Researcher: The target is pseudoazurin: MLTKLMMTAALALTATLAQAETIEVHMLNKGEAGAMVFEPAFVAAQPGDVIHFIPTDKGHNVEAIEGMVPDGVEGFKSKINAEFELTVDAEGVYGIKCTPHYAMGMVALIQVGAPVNLDEAEAVRQRGKAQARMADLIAQVE

The starting antibody Fv, numbered sequentially along each chain, is: VH: QVQLVQSGAEVKKPGASVKVSCKAFGYTSIDYTTHWVRQAPGQGLEWVGWIIPWIGKTRYAQKFQGRVTMTRDTSISTAYMELSRLRSDDTAVYYCARYDVENKKGMDSWGQGTMVTVSS VL: DIQMTQSPSSVSASVGDRVTIACQASQYIDNRLNWYQQRPGKAPQLLIYKASNLASGVPSRFSGSGSGTDFTLTINSLQPEDFATYYCQQSRQRPLTFGGGTKLEIK

Predicted structure:
Amino acid sequence: MLTKLMMTAALALTATLAQAETIEVHMLNKGEAGAMVFEPAFVAAQPGDVIHFIPTDKGHNVEAIEGMVPDGVEGFKSKINAEFELTVDAEGVYGIKCTPHYAMGMVALIQVGAPVNLDEAEAVRQRGKAQARMADLIAQVE
Amino acid sequence: QVQLVQSGAEVKKPGASVKVSCKAFGYTSIDYTTHWVRQAPGQGLEWVGWIIPWIGKTRYAQKFQGRVTMTRDTSISTAYMELSRLRSDDTAVYYCARYDVENKKGMDSWGQGTMVTVSS
Amino acid sequence: DIQMTQSPSSVSASVGDRVTIACQASQYIDNRLNWYQQRPGKAPQLLIYKASNLASGVPSRFSGSGSGTDFTLTINSLQPEDFATYYCQQSRQRPLTFGGGTKLEIK
């Protein structure tokens, strides 16, 4: 009985230490989904992971979509052509756009653990081609 | 400038249905969610549900699930709430209100209310 | 569901008084707390959003504070038009829920 409790505690401790990852997302003029894309566009992450946005093609940035980040998360907006690292600590979904290409459908969605803000994120009106692309990303949330 | 105008008072018998309209003025209605809130005489406010007008998706409070239907006609900037199988305890003023989801600014504009009276 | 408890249920005060109204959530709601004023026979009107932000056109004598589960609405220098019922409301999760209301009466 006592040894089972110690083994359980040890496994929980090692799991927390092993969970941080860096996930690369490329900003592209053209990808599998068409023109103006983040790849991957859907990211499943855990609290503490880092999302590394790489400006593989010119003319892109990373901006939080208003109303599509968890409570307590400050909005963010990177400069055009900049590498950008986003540490995701708060659980929920993070809606991402490229500022100049939002209406062309350049969006991404990051799920960090439990999708606690999904109802509010889904209520945010998307622009132009982002409507269909974001709907497909939201459908991937588990 | 911003205004929500609701349909007039209704008197219904138990078991009937009622459909309340809410027409939006002074803003683009598909940019906001529309909430429905009711208030029984002398009582507090009770959330009924909401509709996301640009996709038509709805969420209802559990006690109304199966009896309420919220719809919209974006061409005339109008939201609707229909409540079926009415009971005497559905007697209330029914309000529509808009909600700014992007800025999380609460229900910042309300209709004037529609009194629905259910009596035998 | 998140229950919202307001206190007091009613308060009598004089013009010029400072009035405070408390609201407590049954679970953590961060700052997702709104305050509404409802004058007799009228629809509610938004006063405060996200715990402490004044809605457009609301006089500066109104203020809100708190986070987590405990919130207050304060009216400094009560005016005759402040004679109304006040409701808190959480927007952290669905269903949205309101406090029971606080009726402010002028002595």

Modeller: Every structure and binding effect discussed here is a computational prediction, not a measurement.

Researcher: Tell me if asparagine in place of heavy Ile52, with lysine in place of heavy Trp54, compromises binding.

Modeller: Yes, predicted binding is severely compromised. In CDR-H2, Ile52 rests against target Ala123, while Trp54 hydrogen-bonds to that alanine's backbone and covers target Val124, Arg125 and Gln131. The variant has no reliable pose, perhaps because both mutations remove nonpolar surface.

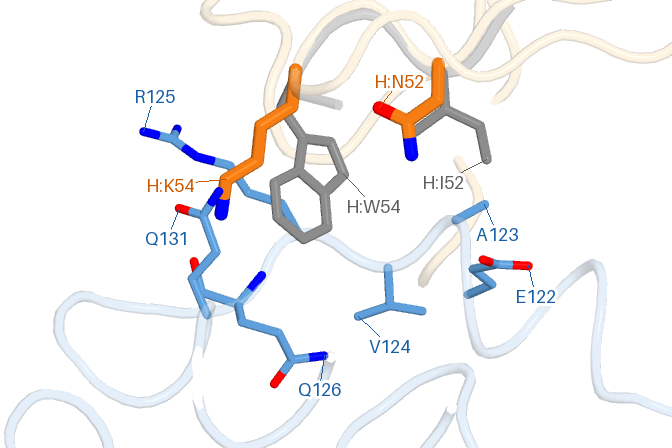
Heavy Asn52 and Lys54 (orange) overlaid on the incumbent's pose and old side chains (gray), with target Ala123, Val124, Arg125 and Gln131 (blue). The close-ups each come from a single predicted structure, whose polar contacts are dashed; some don't hold up in repeat predictions, and the text doesn't count them.

Researcher: Is binding enhanced by arginine in place of heavy Trp54 and serine in place of heavy Val101?

Modeller: No, it is predicted to be greatly diminished, with no dependable placement. The indole goes, as does the CDR-H3 valine touching target Ala123. Either loss could be responsible.

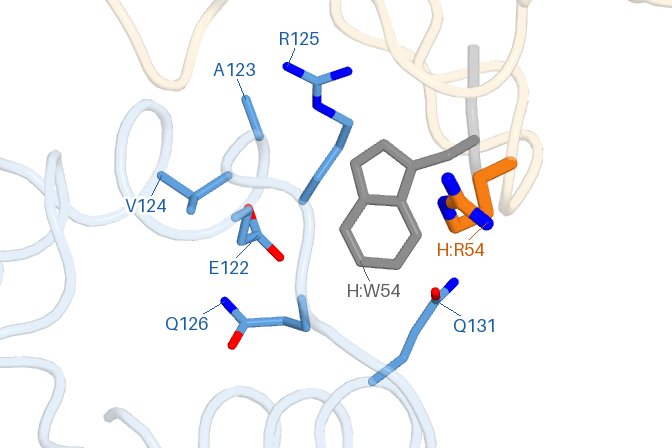
Arginine in place of heavy Trp54, with target Ala123, Val124 and Arg125.

Researcher: Is the variant with leucine in place of heavy Val101 and lysine in place of light Arg94 predicted to bind more strongly?

Modeller: No, it appears to bind far more weakly, and its pose is uncertain. Leucine may crowd target Ala123, while Arg94 in CDR-L3 only grazes target Asp119 and Glu120, but neither mutation is isolated.

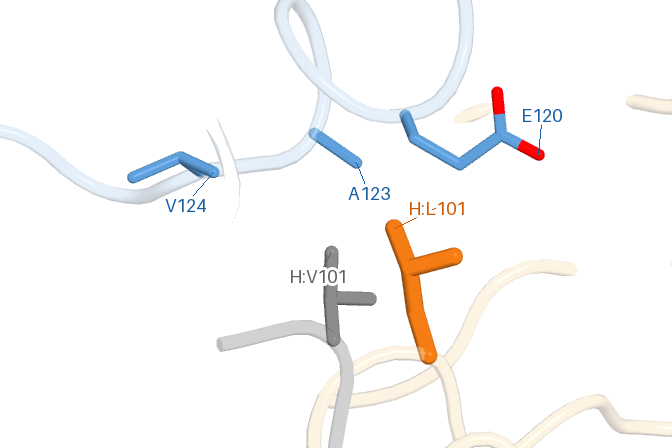
Leucine in place of heavy Val101, with target Glu120, Ala123 and Val124.

Researcher: Is tryptophan in place of heavy Lys104 predicted to make a better binder?

Modeller: No, predicted much worse. This CDR-H3 lysine forms a salt bridge with target Asp71. The new contacts are unclear, but a neutral ring cannot supply that charge.

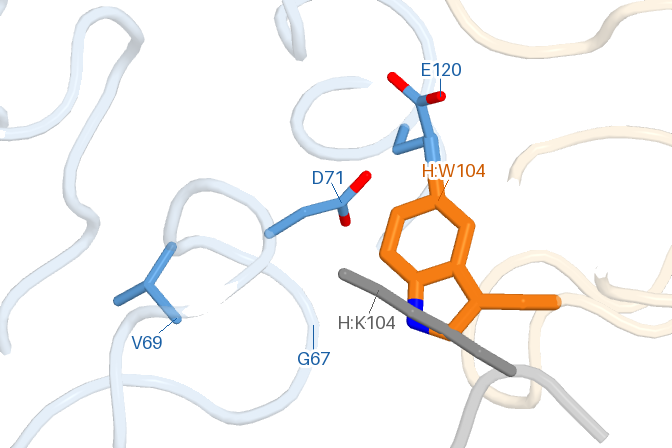
Tryptophan in place of heavy Lys104, with target Asp71 and Glu120.

Researcher: Tell me if methionine in place of heavy Ile55 compromises binding.

Modeller: Yes, modelled binding is compromised, and the pose is unresolved. Ile55 in CDR-H2 only brushes target Glu122 and Gln131, so its contacts don't explain the loss.

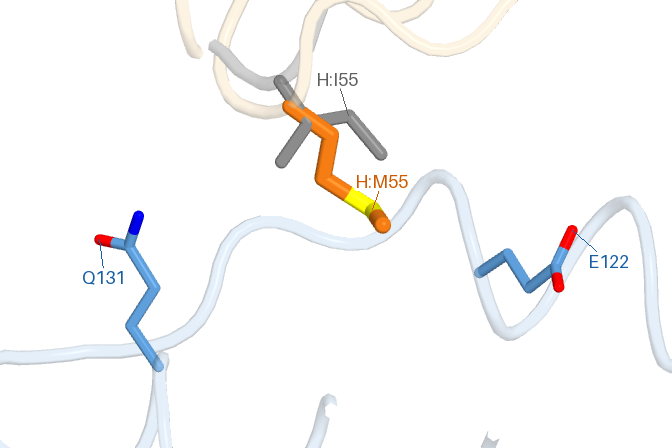
Methionine in place of heavy Ile55, with target Glu122 and Gln131.

Researcher: Is binding enhanced by leucine in place of heavy Ile52?

Modeller: No, computed binding is sharply diminished, without a trustworthy pose. Leucine is the same size but branches differently, suggesting that the fit against target Ala123 depends on shape.

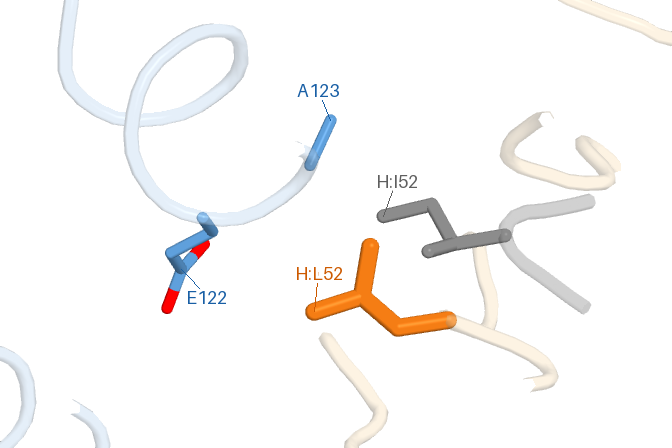
Leucine in place of heavy Ile52, with target Glu122 and Ala123.

Researcher: With glutamine in place of heavy Asp31 and arginine in place of heavy Lys104, is predicted binding stronger?

Modeller: No, it appears far weaker, and the variant cannot be placed reliably. Asp31 in CDR-H1 pairs with target Arg125, and Lys104 with target Asp71. Glutamine removes one charge and arginine reshapes the other; either might matter.

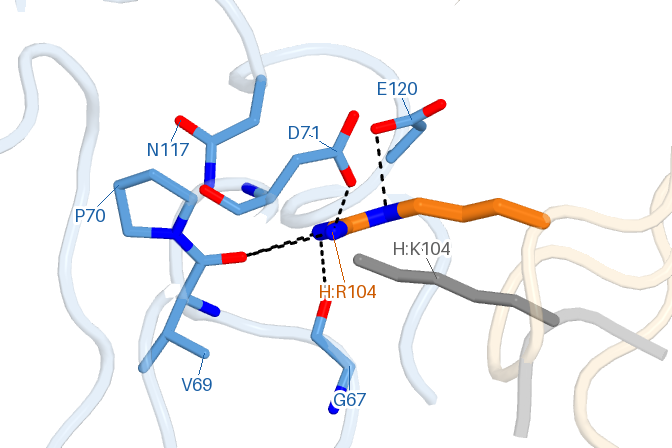
Arginine in place of heavy Lys104, with target Asp71 and Glu120.

Researcher: Is the variant with histidine in place of light Arg32 the better binder?

Modeller: No, predicted far worse, with its placement in doubt. This CDR-L1 arginine lies against target Asp71 and forms salt bridges with both it and target Glu120. Shorter, mostly neutral histidine probably cannot do the same.

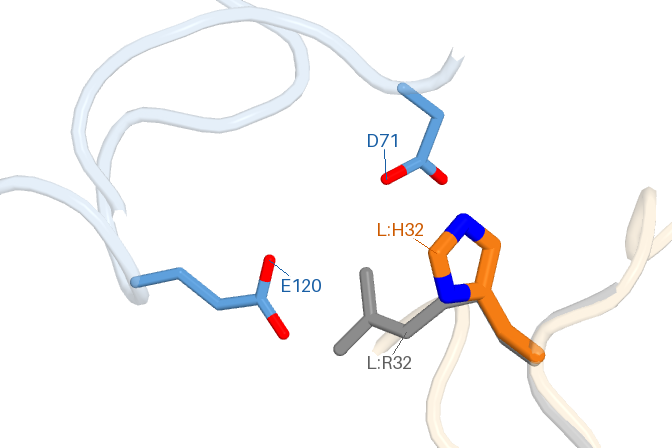
Histidine in place of light Arg32, overlaid on the incumbent's pose, with target Asp71 and Glu120.

Researcher: Tell me if asparagine in place of heavy Ile55, with lysine in place of heavy Glu102, compromises binding.

Modeller: It doesn't; it strengthens predicted binding, and this variant becomes the incumbent. Asn55 merely skims target Glu122. In CDR-H3, Lys102 sits against target Glu66 as the glutamate did, plausibly turning repulsion into attraction, though the two mutations' effects can't be separated.

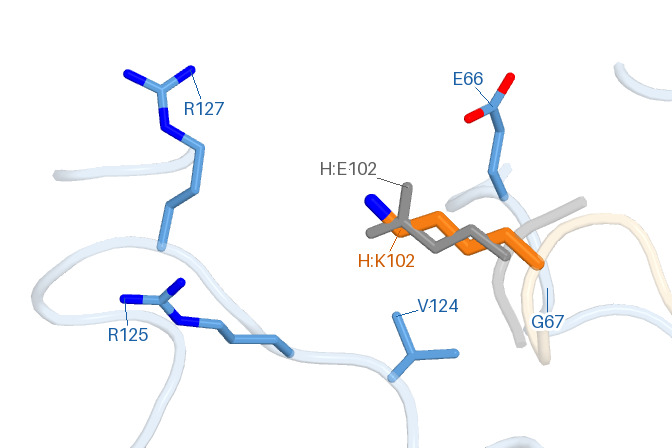
Lysine in place of heavy Glu102, with target Glu66 and Arg125.

Researcher: Is binding enhanced by asparagine in place of light Arg32?

Modeller: No, predicted binding is diminished, and no clear pose emerges. Like histidine, asparagine seems to lack the reach and charge to bridge target Asp71 and Glu120.

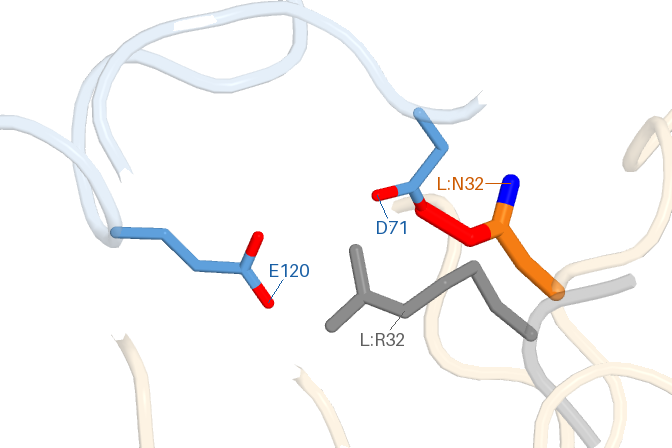
Asparagine in place of light Arg32, with target Asp71 and Glu120.

Researcher: Is the variant with glutamine in place of heavy Trp54 predicted to bind more strongly?

Modeller: No, it appears to bind much more weakly, in no definite orientation. Glutamine, like lysine and arginine, can donate a hydrogen bond, so what is missing is probably the broad ring lying across target Ala123, Val124, Arg125 and Gln131.

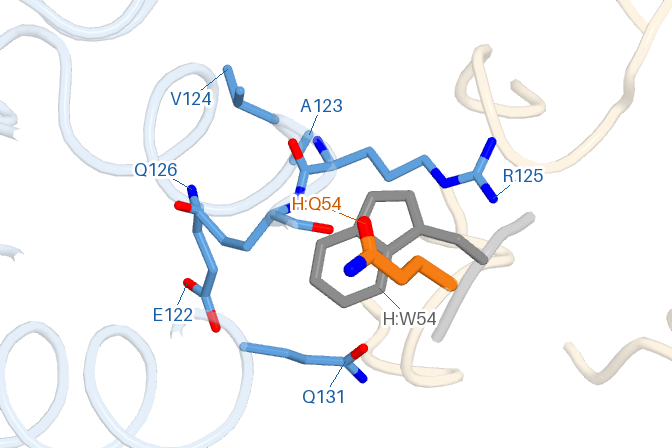
Glutamine in place of heavy Trp54, with target Ala123, Val124, Arg125 and Gln131.

Researcher: Do threonine in place of heavy Ile30 and lysine in place of light Arg94 make a better binder?

Modeller: Yes, predicted better, and both are kept. Thr30 in CDR-H1 preserves the contact with target Arg125. Arg94 by now forms a salt bridge with target Asp119, which lysine retains. Heavy Arg59 loses a salt bridge to target Glu122, and heavy Tyr99 a hydrogen bond to target Glu120, so the contacts leave the gain unexplained.

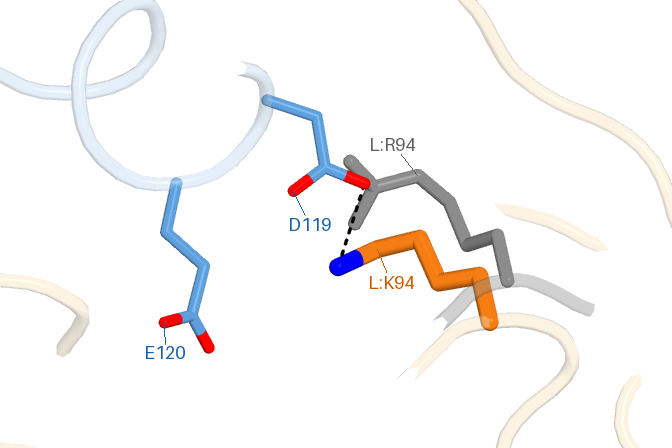
Lysine in place of light Arg94, with target Asp119 and Glu120.

Researcher: Tell me if lysine in place of heavy Arg59 compromises binding.

Modeller: It doesn't; modelled binding strengthens, and the mutation joins the incumbent. Either side chain at this CDR-H2 position forms a salt bridge with target Asp119, so the reason isn't evident.

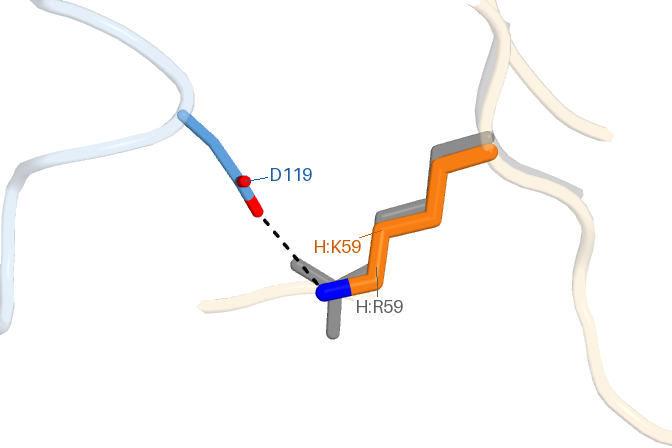
Lysine in place of heavy Arg59, with target Asp119.

Researcher: Is binding enhanced by histidine in place of heavy Trp50?

Modeller: No, it is predicted to be greatly diminished. Trp50 in CDR-H2 presses against target Asp119 and Ala123. Histidine, presumably too small, makes no lasting contact, and light Arg92 also loses its salt bridge to target Asp71.

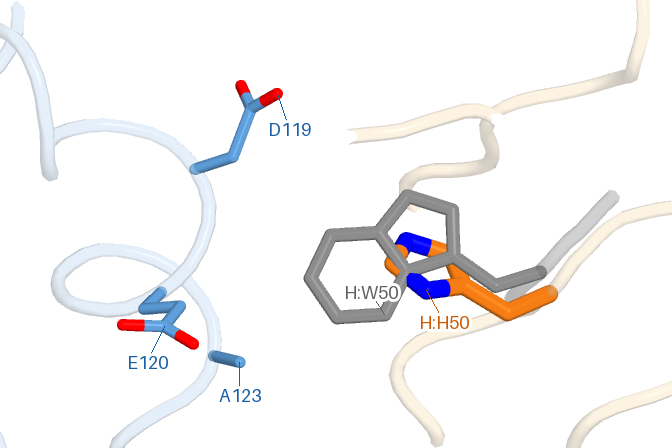
Histidine in place of heavy Trp50, with target Asp119 and Ala123.

Researcher: Is the variant with tryptophan in place of light Leu96 predicted to bind more strongly?

Modeller: Yes, it appears to, and becomes the incumbent. The CDR-L3 leucine has no consistent target contact, whereas tryptophan just reaches target Glu120. Heavy Lys104 switches its salt bridge from target Asp71 to Glu120, so the added bulk may help indirectly.

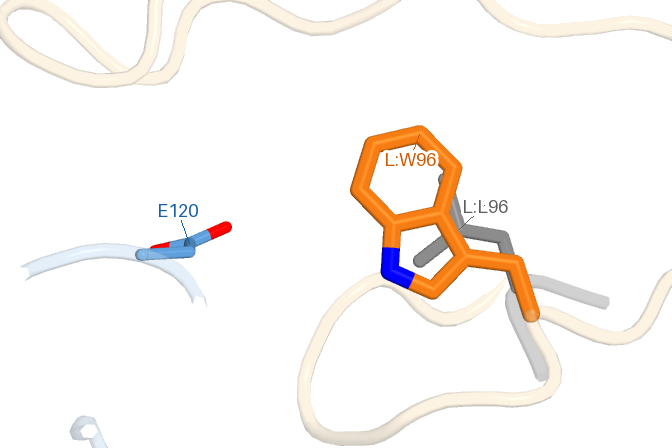
Tryptophan in place of light Leu96, with target Glu120.

Researcher: Is the variant with glycine in place of heavy Tyr99 the better binder?

Modeller: No, predicted worse. In the incumbent, this CDR-H3 tyrosine again hydrogen-bonds to target Glu120; glycine holds no contact. Heavy Val101 also leaves target Val124, and heavy Lys104 returns from target Glu120 to Asp71, suggesting that the ring supports the loop.

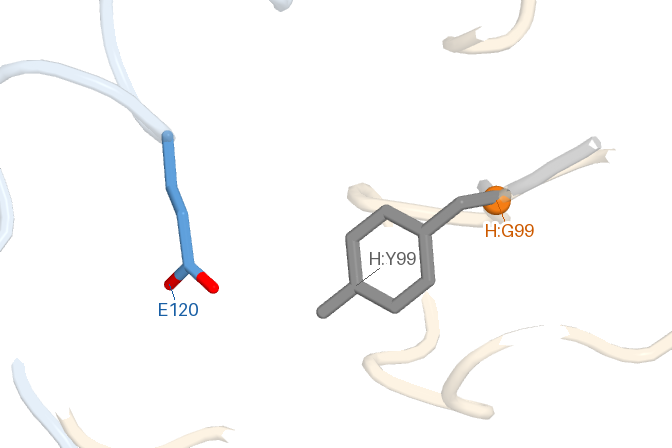
Glycine in place of heavy Tyr99, with target Glu120.

Researcher: Which design is best overall?

Modeller: The one carrying heavy Thr30, Asn55, Lys59 and Lys102 with light Lys94 and Trp96. It is predicted to bind far better than the start, with a confidently modelled interface.

Its sequence is: VH: QVQLVQSGAEVKKPGASVKVSCKAFGYTSTDYTTHWVRQAPGQGLEWVGWIIPWNGKTKYAQKFQGRVTMTRDTSISTAYMELSRLRSDDTAVYYCARYDVKNKKGMDSWGQGTMVTVSS VL: DIQMTQSPSSVSASVGDRVTIACQASQYIDNRLNWYQQRPGKAPQLLIYKASNLASGVPSRFSGSGSGTDFTLTINSLQPEDFATYYCQQSRQKPWTFGGGTKLEIK

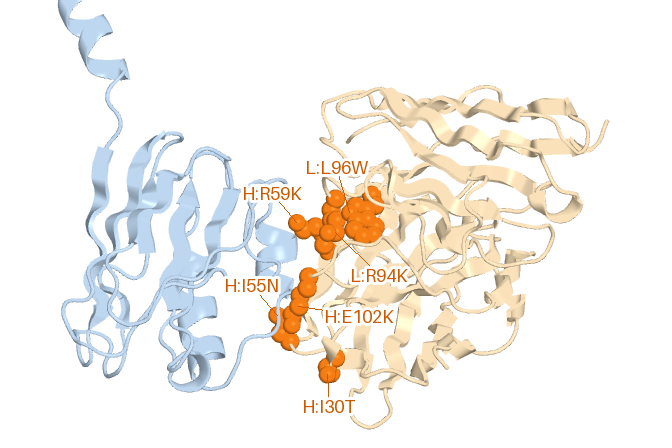
The final complex, with the target pale blue, the binder pale orange and side chains that differ from the start as orange spheres.

Researcher: What does this target want from a binder?

Modeller: The predictions favor a close nonpolar fit around Ala123 in the target's helix: tryptophans at heavy 50 and 54, isoleucine at heavy 52 and probably valine at heavy 101.

Around that core, they favor positive side chains facing the target's acids. Light Arg32 spans target Asp71 and Glu120, light Arg92 meets Asp71, and heavy Lys59 and light Lys94 meet target Asp119. Heavy Lys57, Lys102 and Lys104 face target Glu122, Glu66 and Glu120, respectively. Heavy Tyr99 and Thr30 add hydrogen bonds to target Glu120 and Arg125, and light 96 benefits from tryptophan.

They disfavor replacing the core tryptophans with polar residues, stripping away heavy Tyr99's ring, or removing the charge at light 32 or heavy 104. Even conservative mutations need care, as leucine at heavy 52 and methionine at heavy 55 both weaken predicted binding.